# Designing a nanobody against ZnuC

The target is the bacterial high-affinity zinc uptake system ATP-binding protein ZnuC.

Target sequence: MSNAISIQDLHVSYYGNEAVKGVSLSIDTGNLVGIIGPNGAGKSTLLKSMLNLIPLDKGNVKILGQKVKDVRKKIAYVPQRNDIDWDFPITVLDAVLIGTYPNLSIFKRPGKKEKEWAYECLQRVGMEDFSKRQIGELSGGQQQRVFLARALAQRAEIFFLDEPFVGVDVTSEETIVKILKELCWQGKTVMVVHHDLSKATSYFNKLILLNKELISYGSTTEVFQSTVIEKAYQGQFAFLTEMGV

Starting nanobody, numbered sequentially along its chain: EVQLLESGGGLVQPGGSLRLSCAASGFGVDAFYMSWVRQAPGKGPEWVSGINGGTDNIYYARSVKGRFTISRDNSKNTLYLQMNSLRAEDTAVYYCARLGPIFLKSSFGFNYDYRGQGTLVTVSS

Co-folded model of the target and the binder:
Amino acid sequence: MSNAISIQDLHVSYYGNEAVKGVSLSIDTGNLVGIIGPNGAGKSTLLKSMLNLIPLDKGNVKILGQKVKDVRKKIAYVPQRNDIDWDFPITVLDAVLIGTYPNLSIFKRPGKKEKEWAYECLQRVGMEDFSKRQIGELSGGQQQRVFLARALAQRAEIFFLDEPFVGVDVTSEETIVKILKELCWQGKTVMVVHHDLSKATSYFNKLILLNKELISYGSTTEVFQSTVIEKAYQGQFAFLTEMGV
Amino acid sequence: EVQLLESGGGLVQPGGSLRLSCAASGFGVDAFYMSWVRQAPGKGPEWVSGINGGTDNIYYARSVKGRFTISRDNSKNTLYLQMNSLRAEDTAVYYCARLGPIFLKSSFGFNYDYRGQGTLVTVSS
Repeated sequence: MSNAISIQDLHVSYYGNEAVKGVSLSIDTGNLVGIIGPNGAGKSTLLKSMLNLIPLDKGNVKILGQKVKDVRKKIAYVPQRNDIDWDFPITVLDAVLIGTYPNLSIFKRPGKKEKEWAYECLQRVGMEDFSKRQIGELSGGQQQRVFLARALAQRAEIFFLDEPFVGVDVTSEETIVKILKELCWQGKTVMVVHHDLSKATSYFNKLILLNKELISYGSTTEVFQSTVIEKAYQGQFAFLTEMGV
Repeated sequence: EVQLLESGGGLVQPGGSLRLSCAASGFGVDAFYMSWVRQAPGKGPEWVSGINGGTDNIYYARSVKGRFTISRDNSKNTLYLQMNSLRAEDTAVYYCARLGPIFLKSSFGFNYDYRGQGTLVTVSS
């Protein structure tokens, strides 16, 4: 199966204000895709629409050739850190163990195998020594690594991450990016809403440039050109400085 | 199909006790992180207590620790909340909720994939 995500004529509004305007695109498996654009461009709205987390005005989304509701077990989602209640009293291991829930047989509880797998996912993100710590006690970077481990524990085929690097230290960011690239090397598909343009070319092999409409989609080298980027950002000085234009 | 049905709410005087029940169907109550969440009139949802199916770790909000006890009976597939030493500020609709990694449209203050309809607890003289 070469098509991971298919979006046809997607429209989303809030109180008559269109947030996503007629977006159509097709994303093949094995890509690490960055969704970029200015503030208010509809990036998180597009991502949530693909997950069926918000109602659509028009259009449809297929994931792995199916309706989202029929493949939810194969989809992992890491929301923005601001959308998560970090005061929720839960240990690191318990948080990651939740990732195993979709694959449990009916009426089966997580057992030794699931606990061992959750621990292996923690090892992969370098958080194994924190398994008994409360997630609220961790740094932002450590918290993101734990939630990535939770996503890994699901054994998903498609990963959606909403601004995963905001509030995250450089070491954690590098660890997360390495893991996302490894997932794509293994044939998984990864979608990232990303704000900071300065690293887009080193992180993503494909880019979606959005400003309520789809401005451009393609390889990072094709999309990350000043003439293309300017269509979405309309001459903002801070943006041009970030690109060295 | 997953269903959660809360019961056991009612009117109680301060210092009294109630036991809430949550009958689960379509899944094993011991397989998931299960929570009690409450919502007082005009306020946002407040997490009360939880129990993780895999590790059996039990968690309480600071406001209820020492007064409330979460438990479950796996043979009846039922989650319980024993509420003792009740106070006026405990007045709320109490919901049983299943925490899940699969994101659905309805999220009750956290990533819960299912919740019940709630049971009202009123603590008043």

All structures and outcomes here are computed predictions, with no experimental testing behind them.

## CDR2, CDR1 and the surface around target Tyr101

What does N52V+F110L do to the starting nanobody?

Result: Predicted binding is improved, and this mutant becomes the current lead. In CDR2, Val52 gives up the hydrogen bonds that Asn52 makes to target Asp94 and Tyr101 but still rests against Asp94. The backbone of neighbouring Gly53 switches its hydrogen bond from target Arg109 to Tyr101, and binder Asp30 gains a salt bridge to Arg109. In CDR3, Leu110 keeps the contact with target Phe88. Neither substitution can be credited alone.

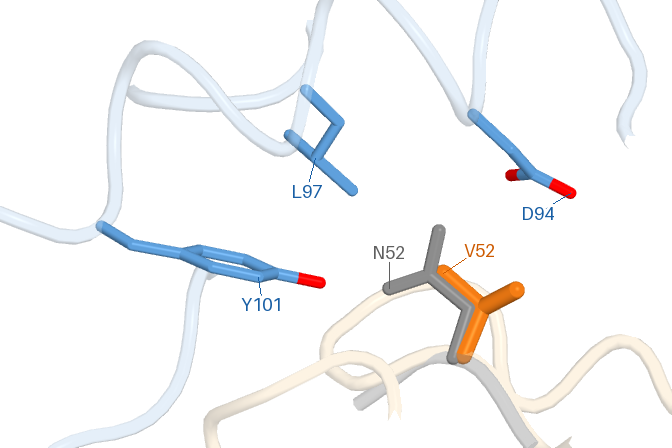
N52V beside target Asp94, Leu97 and Tyr101, with the old side chain gray, the new one orange and target residues blue. Each close-up shows one of several predicted models, with close polar atoms joined by dashes; only those that persist from model to model count as bonds in the text.

How does G28H in CDR1 compare with the current lead?

Result: The mutant is predicted to bind much more weakly and is dropped. Gly28 only grazes target Phe107, whereas His28 lies against it and hydrogen-bonds to the backbone of target Ile106. Elsewhere, hydrogen bonds from binder Tyr33 to target Tyr101 and from binder Thr55 to target Asp94 disappear. Accommodating the ring may cost more across the interface than it gains locally.

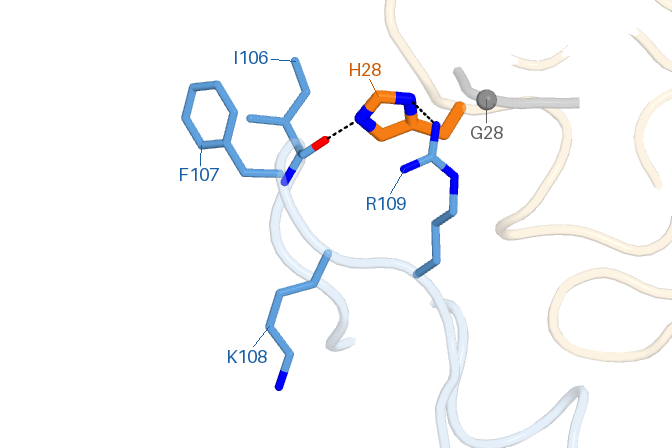
G28H with target Ile106, Phe107, Lys108 and Arg109.

What happens with F32M, further along CDR1?

Result: Predicted binding is essentially unchanged, so the current lead stays. Methionine takes over phenylalanine's contact with target Tyr101, suggesting that an aromatic ring is not required here. Binder Asp30 loses its salt bridge, while new backbone hydrogen bonds form elsewhere.

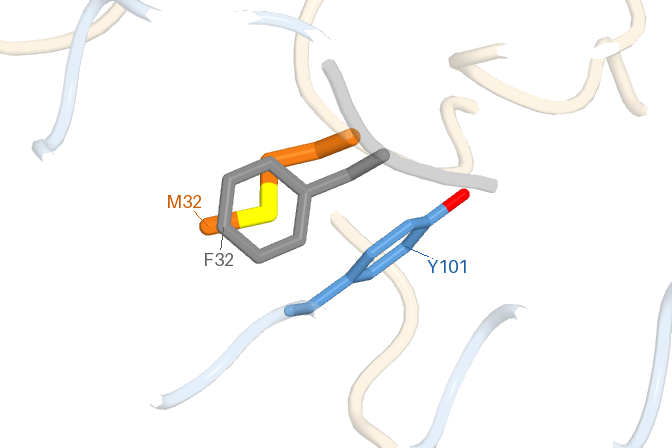
F32M next to target Tyr101.

And with F32S+G100L?

Result: This pair is predicted to bind about as well as the current lead and is not kept. Ser32 hardly reaches target Tyr101, and Leu100 in CDR3 only skims target Ile98, as the glycine does. Most of the packing at binder position 32 therefore seems dispensable.

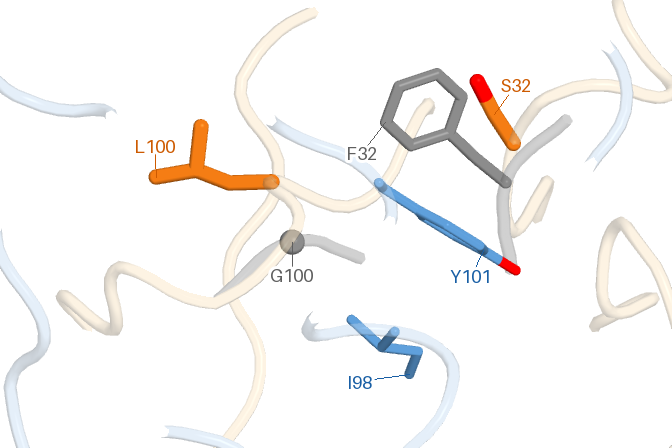
F32S+G100L with target Ile98 and Tyr101.

## Around target Arg109 and Asp94, and across to CDR3

What is the effect of D56Q+F103E?

Result: It is expected to hurt binding badly and is discarded. Binder Asp56 forms a salt bridge with target Arg109, while neutral Gln56 finds no lasting partner. In CDR3, Glu103 pairs with target Arg150 but gives up the phenylalanine's packing against target Leu53 and Tyr77. The new charge pair apparently cannot make up for these losses, though their separate costs are unknown.

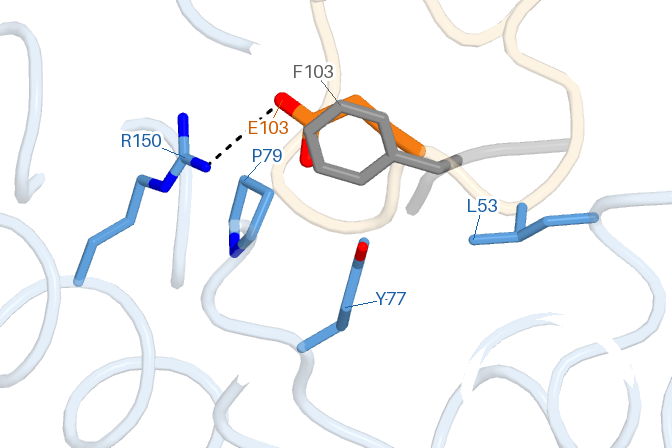
F103E among target Leu53, Tyr77, Pro79 and Arg150.

How does D30Y+Y59N fare?

Result: Predicted binding is reduced, and the current lead stands. Tyr30 trades a salt bridge for contacts along target Phe107, Lys108 and Arg109. Binder Tyr59 spans target Pro89, Ile90 and Thr91 and hydrogen-bonds to Asp94 and the Thr91 backbone, whereas the shorter Asn59 reaches only Pro89. Losing a ring that both packs and positions a hydroxyl is a plausible cause, although D30Y may contribute.

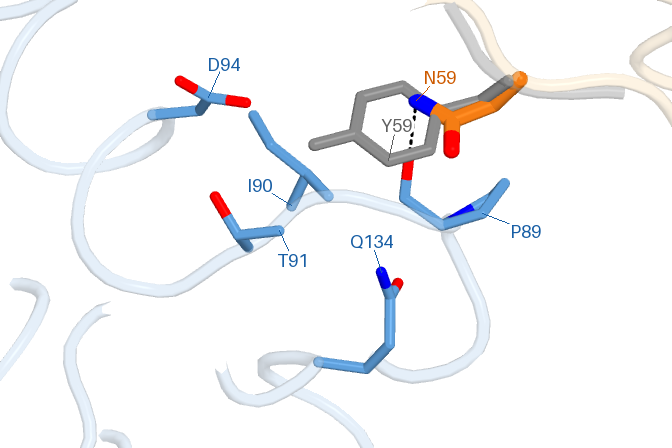
Y59N with target Pro89, Ile90, Thr91 and Asp94.

What do the tryptophans of T55W+I102W do?

Result: The mutant is predicted to bind worse and is set aside. Trp102 spreads over target Leu51, Leu53, Arg72, Ile75 and Tyr77, a wider surface than the isoleucine covers. Trp55 contacts target Gly111 and Lys115, abandoning the threonine's hydrogen bond to Asp94, and the binder Gly54 backbone lets go of Lys115. Disrupted polar contacts in CDR2 may outweigh the added packing.

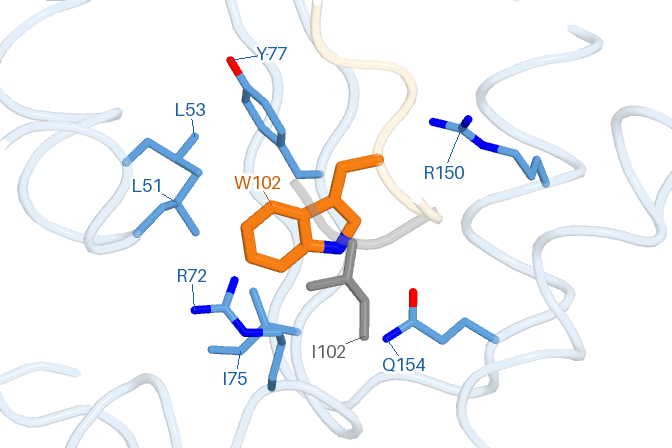
I102W among target Leu51, Leu53, Arg72, Ile75 and Tyr77.

What follows from G53L in CDR2?

Result: This substitution is predicted to impair binding, so the glycine stays. The leucine keeps the backbone hydrogen bond to target Tyr101 and adds packing against Tyr101 and Pro110. However, the nanobody shifts on the target, and CDR1 loses contacts with target Arg109 and Tyr101. There is probably too little room for leucine in the original arrangement.

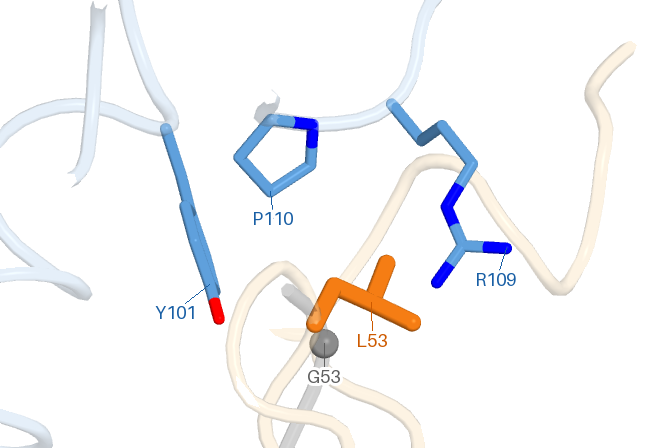
G53L with target Tyr101, Arg109 and Pro110.

## The patch at target Phe88 and Ile98

Does F27Y+L110I make a difference?

Result: Predicted binding stays about level, and the current lead is retained. Tyr27, like the phenylalanine it replaces, merely brushes target Phe107. Ile110 loses the leucine's contact with target Phe88 and finds no stable alternative, which suggests that this particular contact contributes little.

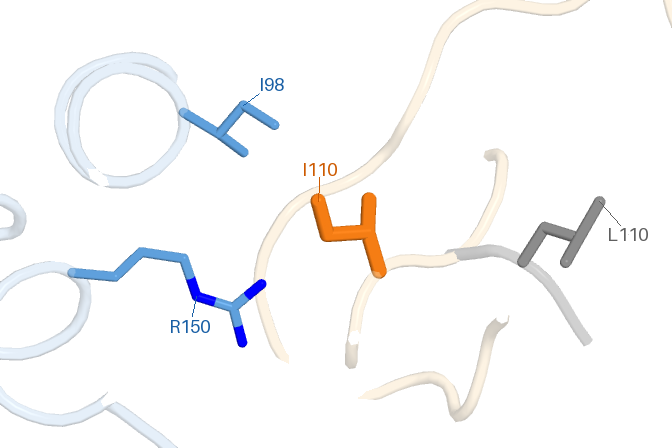
L110I near target Ile98 and Arg150, with the old binder overlaid on the new pose.

What about G28V+L99M?

Result: Predicted binding is sharply reduced, and neither substitution is kept. Val28 makes only glancing contact with target Ile106, while Met99 meets target Phe88 in place of the leucine's partner, Ile98. The hydrogen bonds from binder Tyr33 and Thr55 vanish, as with G28H. That parallel hints at a problem with bulk at position 28, but L99M could also be responsible.

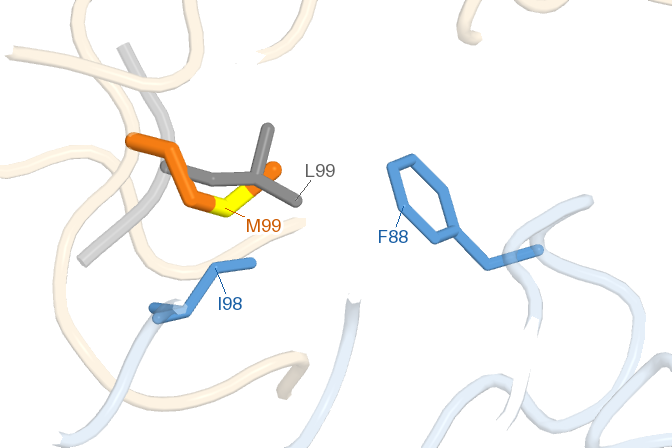
L99M with target Phe88 and Ile98.

What happens when Y33F removes a hydroxyl from CDR1?

Result: The mutant is predicted to bind more tightly and becomes the current lead. Tyr33 contacts target Ile98 and Tyr101, with a backbone hydrogen bond to the latter, whereas Phe33 settles against target Phe88 and Ile98. Binder Leu110 leaves Phe88, and binder Tyr59 gains packing against target Asp94. A wholly nonpolar ring probably suits this hydrophobic patch because it has no hydroxyl to pull away from water.

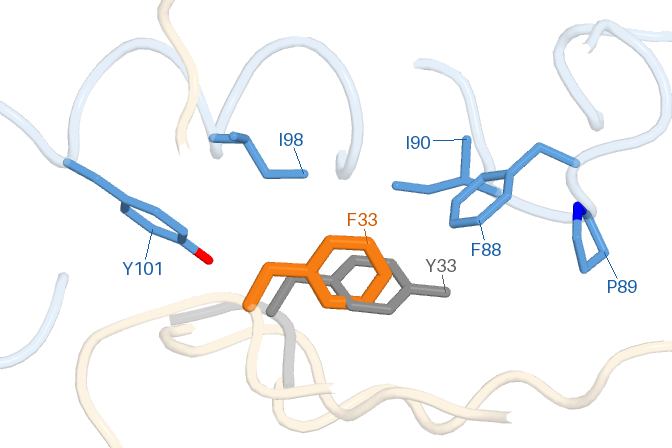
Y33F among target Phe88, Pro89, Ile90, Ile98 and Tyr101.

## The CDR2 turn and its neighbouring loops

How does G54E+F103M compare with this lead?

Result: It is predicted to bind far worse and is dropped. Glu54 presses against target Leu97 and Pro110, which the glycine only skirts, and binder Gly53 loses its hydrogen bond to target Tyr101. Met103 lies against target Arg150, replacing the phenylalanine's light contact with Tyr77 and Pro79. A carboxylate beside nonpolar residues is likely to be costly, but losing the ring at 103 may matter too.

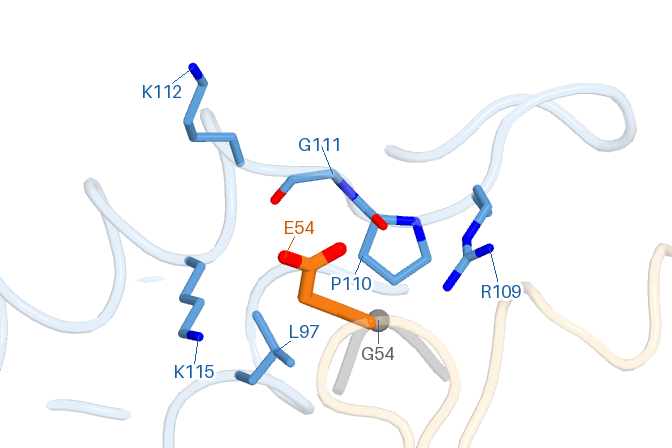
G54E with target Leu97, Arg109, Pro110 and Lys115.

What comes of removing two side chains with F32G+L104G?

Result: The pair is predicted to improve binding and is carried into the current lead. Gly32 has little contact with target Tyr101, and binder position 104 is peripheral both before and after. Binder Asp30 loses its salt bridge and Ala31 its packing with target Arg109, but binder Phe27 and Arg98 now engage target Ile106, with Arg98 also hydrogen-bonding to its backbone. The glycines may let the loops settle differently, though neither is tested alone.

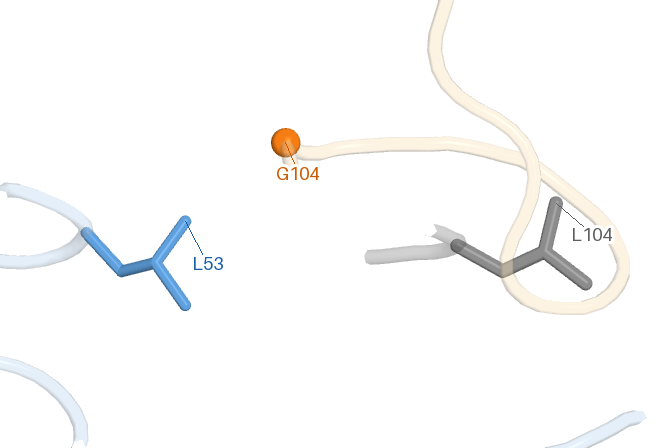
L104G near target Leu53, with the old binder overlaid on the new pose.

What do the serines of G32S+T55S do?

Result: They are expected to hurt binding, leaving the current lead in place. Ser55 keeps the hydrogen bond to target Asp94 but, lacking threonine's methyl group, no longer packs there. Ser32 still scarcely meets target Tyr101, while binder Phe27 loses its packing and Arg98 its hydrogen bond with target Ile106. Either site could account for the decline.

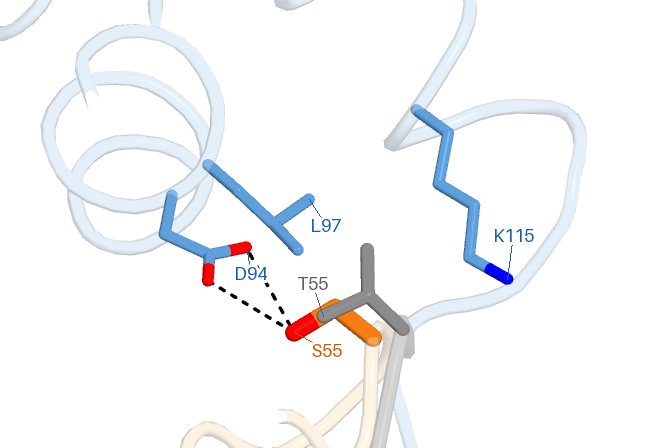
T55S with target Asp94, Leu97 and Lys115.

How does V52N+N57S fare, with the starting residue back at 52?

Result: Much weaker binding is predicted, and the mutant is discarded. Asn52 regains its hydrogen bonds to target Asp94 and Tyr101, and Ser57 bonds to Asp94 just as the asparagine does. Yet binder Gly53 loses its backbone bond to Tyr101, and binder Tyr59 its packing against target Thr91. Together with the first mutant, this suggests that valine suits position 52 better than asparagine, although both comparisons involve a second substitution.

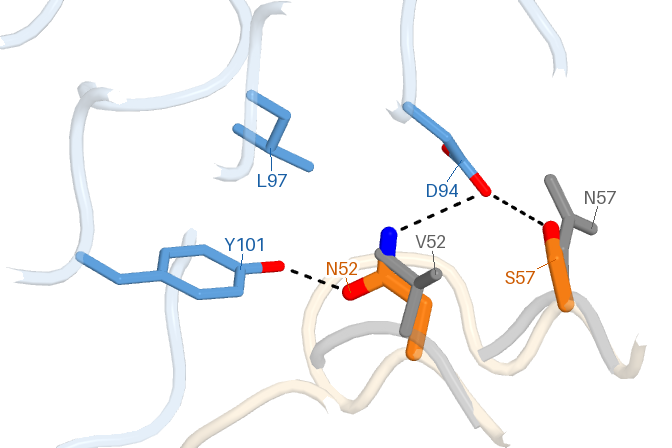
V52N+N57S with target Asp94, Leu97 and Tyr101.

## CDR3 and the surfaces beneath it

What is the effect of L110Y?

Result: The mutant is predicted to bind more weakly, so leucine stays. Leu110 rests on target Ile98 in the current lead, and Tyr110 also reaches target Phe88 and Arg150. Nearby binder Phe108, however, loses its packing against target Ile90 and Ile135. The larger side chain may gain its contacts by displacing a well-seated neighbour.

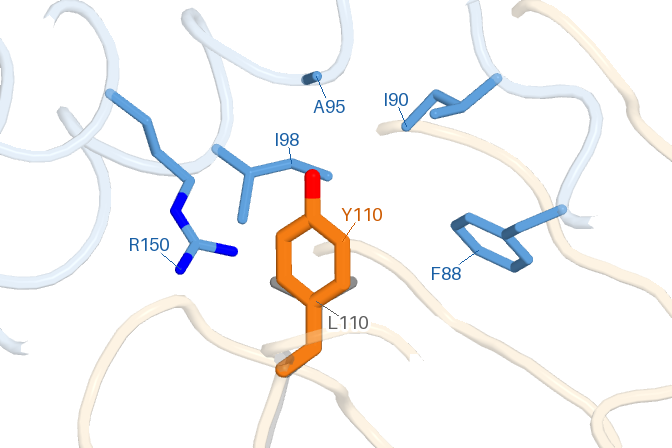
L110Y among target Phe88, Ile90, Ile98 and Arg150.

What does G28S+F103Y change?

Result: Predicted binding is about the same, and the current lead is kept. Ser28 hydrogen-bonds to the backbone of target Ile106 and Phe107, suggesting that a small side chain can fit here. Tyr103 preserves the phenylalanine's packing against target Leu51, Leu53, Arg72, Ile75 and Tyr77. It gains a hydrogen bond to the Leu51 backbone, but loses the bond to Arg72 and the contact with target Val68. Either ring appears acceptable.

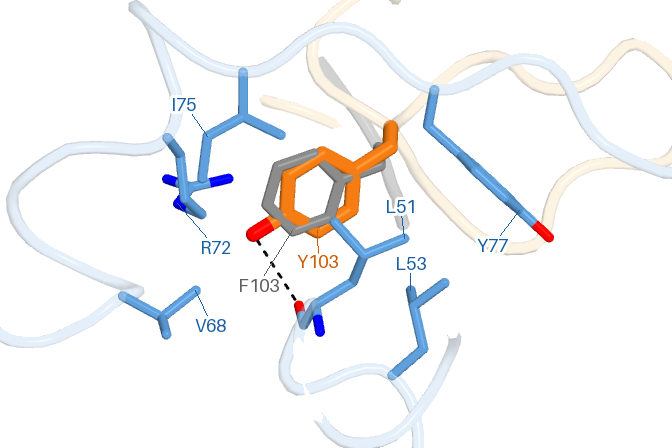
F103Y among target Leu51, Leu53, Val68, Arg72, Ile75 and Tyr77.

## The whole interface

The best design carries F32G+Y33F+N52V+L104G+F110L. It is predicted to bind far better than the starting nanobody, and its interface is modelled with confidence.

Final sequence: EVQLLESGGGLVQPGGSLRLSCAASGFGVDAGFMSWVRQAPGKGPEWVSGIVGGTDNIYYARSVKGRFTISRDNSKNTLYLQMNSLRAEDTAVYYCARLGPIFGKSSFGLNYDYRGQGTLVTVSS

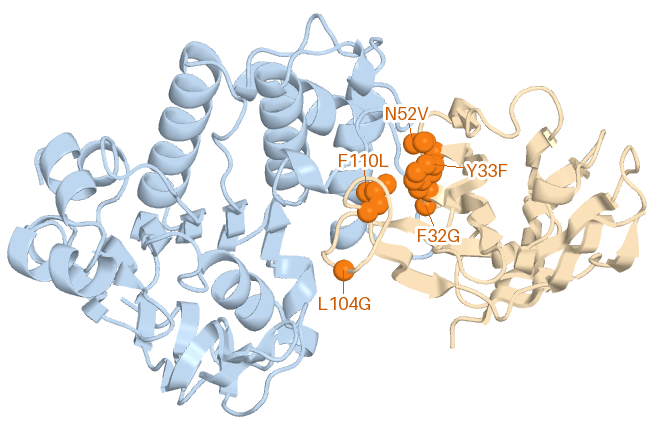
The final complex, with the target pale blue, the binder pale orange and side chains that differ from the start shown as orange spheres.

The predictions favor aromatic side chains on ZnuC's nonpolar surfaces. Binder Phe33 covers target Phe88 and Ile98, and its advantage over tyrosine is the only gain traced to a single substitution. Framework Trp47 meets target Phe88 and Pro89, while binder Phe108 sits among target Ile84, Trp86, Phe88, Ile90, Ile135 and Phe147. At binder position 103, phenylalanine or tyrosine suits the patch around target Leu53 and Tyr77.

Around target Asp94, they favor hydrogen bonds from binder Thr55, Asn57 and Tyr59, alongside nonpolar Val52. Binder Asp56 supplies a negative charge for target Arg109, and glycines at 53 and 54 bring the CDR2 backbone close to target Tyr101 and Lys115. Binder positions 32 and 104 need no side chain, and 110 accepts leucine or isoleucine.

They disfavor histidine at binder position 28, leucine at 53 and tyrosine at 110. Paired substitutions also argue, less directly, against valine at 28, glutamate at 54, replacing Thr55 and removing the rings at 59 or 103. Overall, the predictions favor side chains that leave their neighbours' packing and hydrogen bonds intact over those that simply touch more of the target.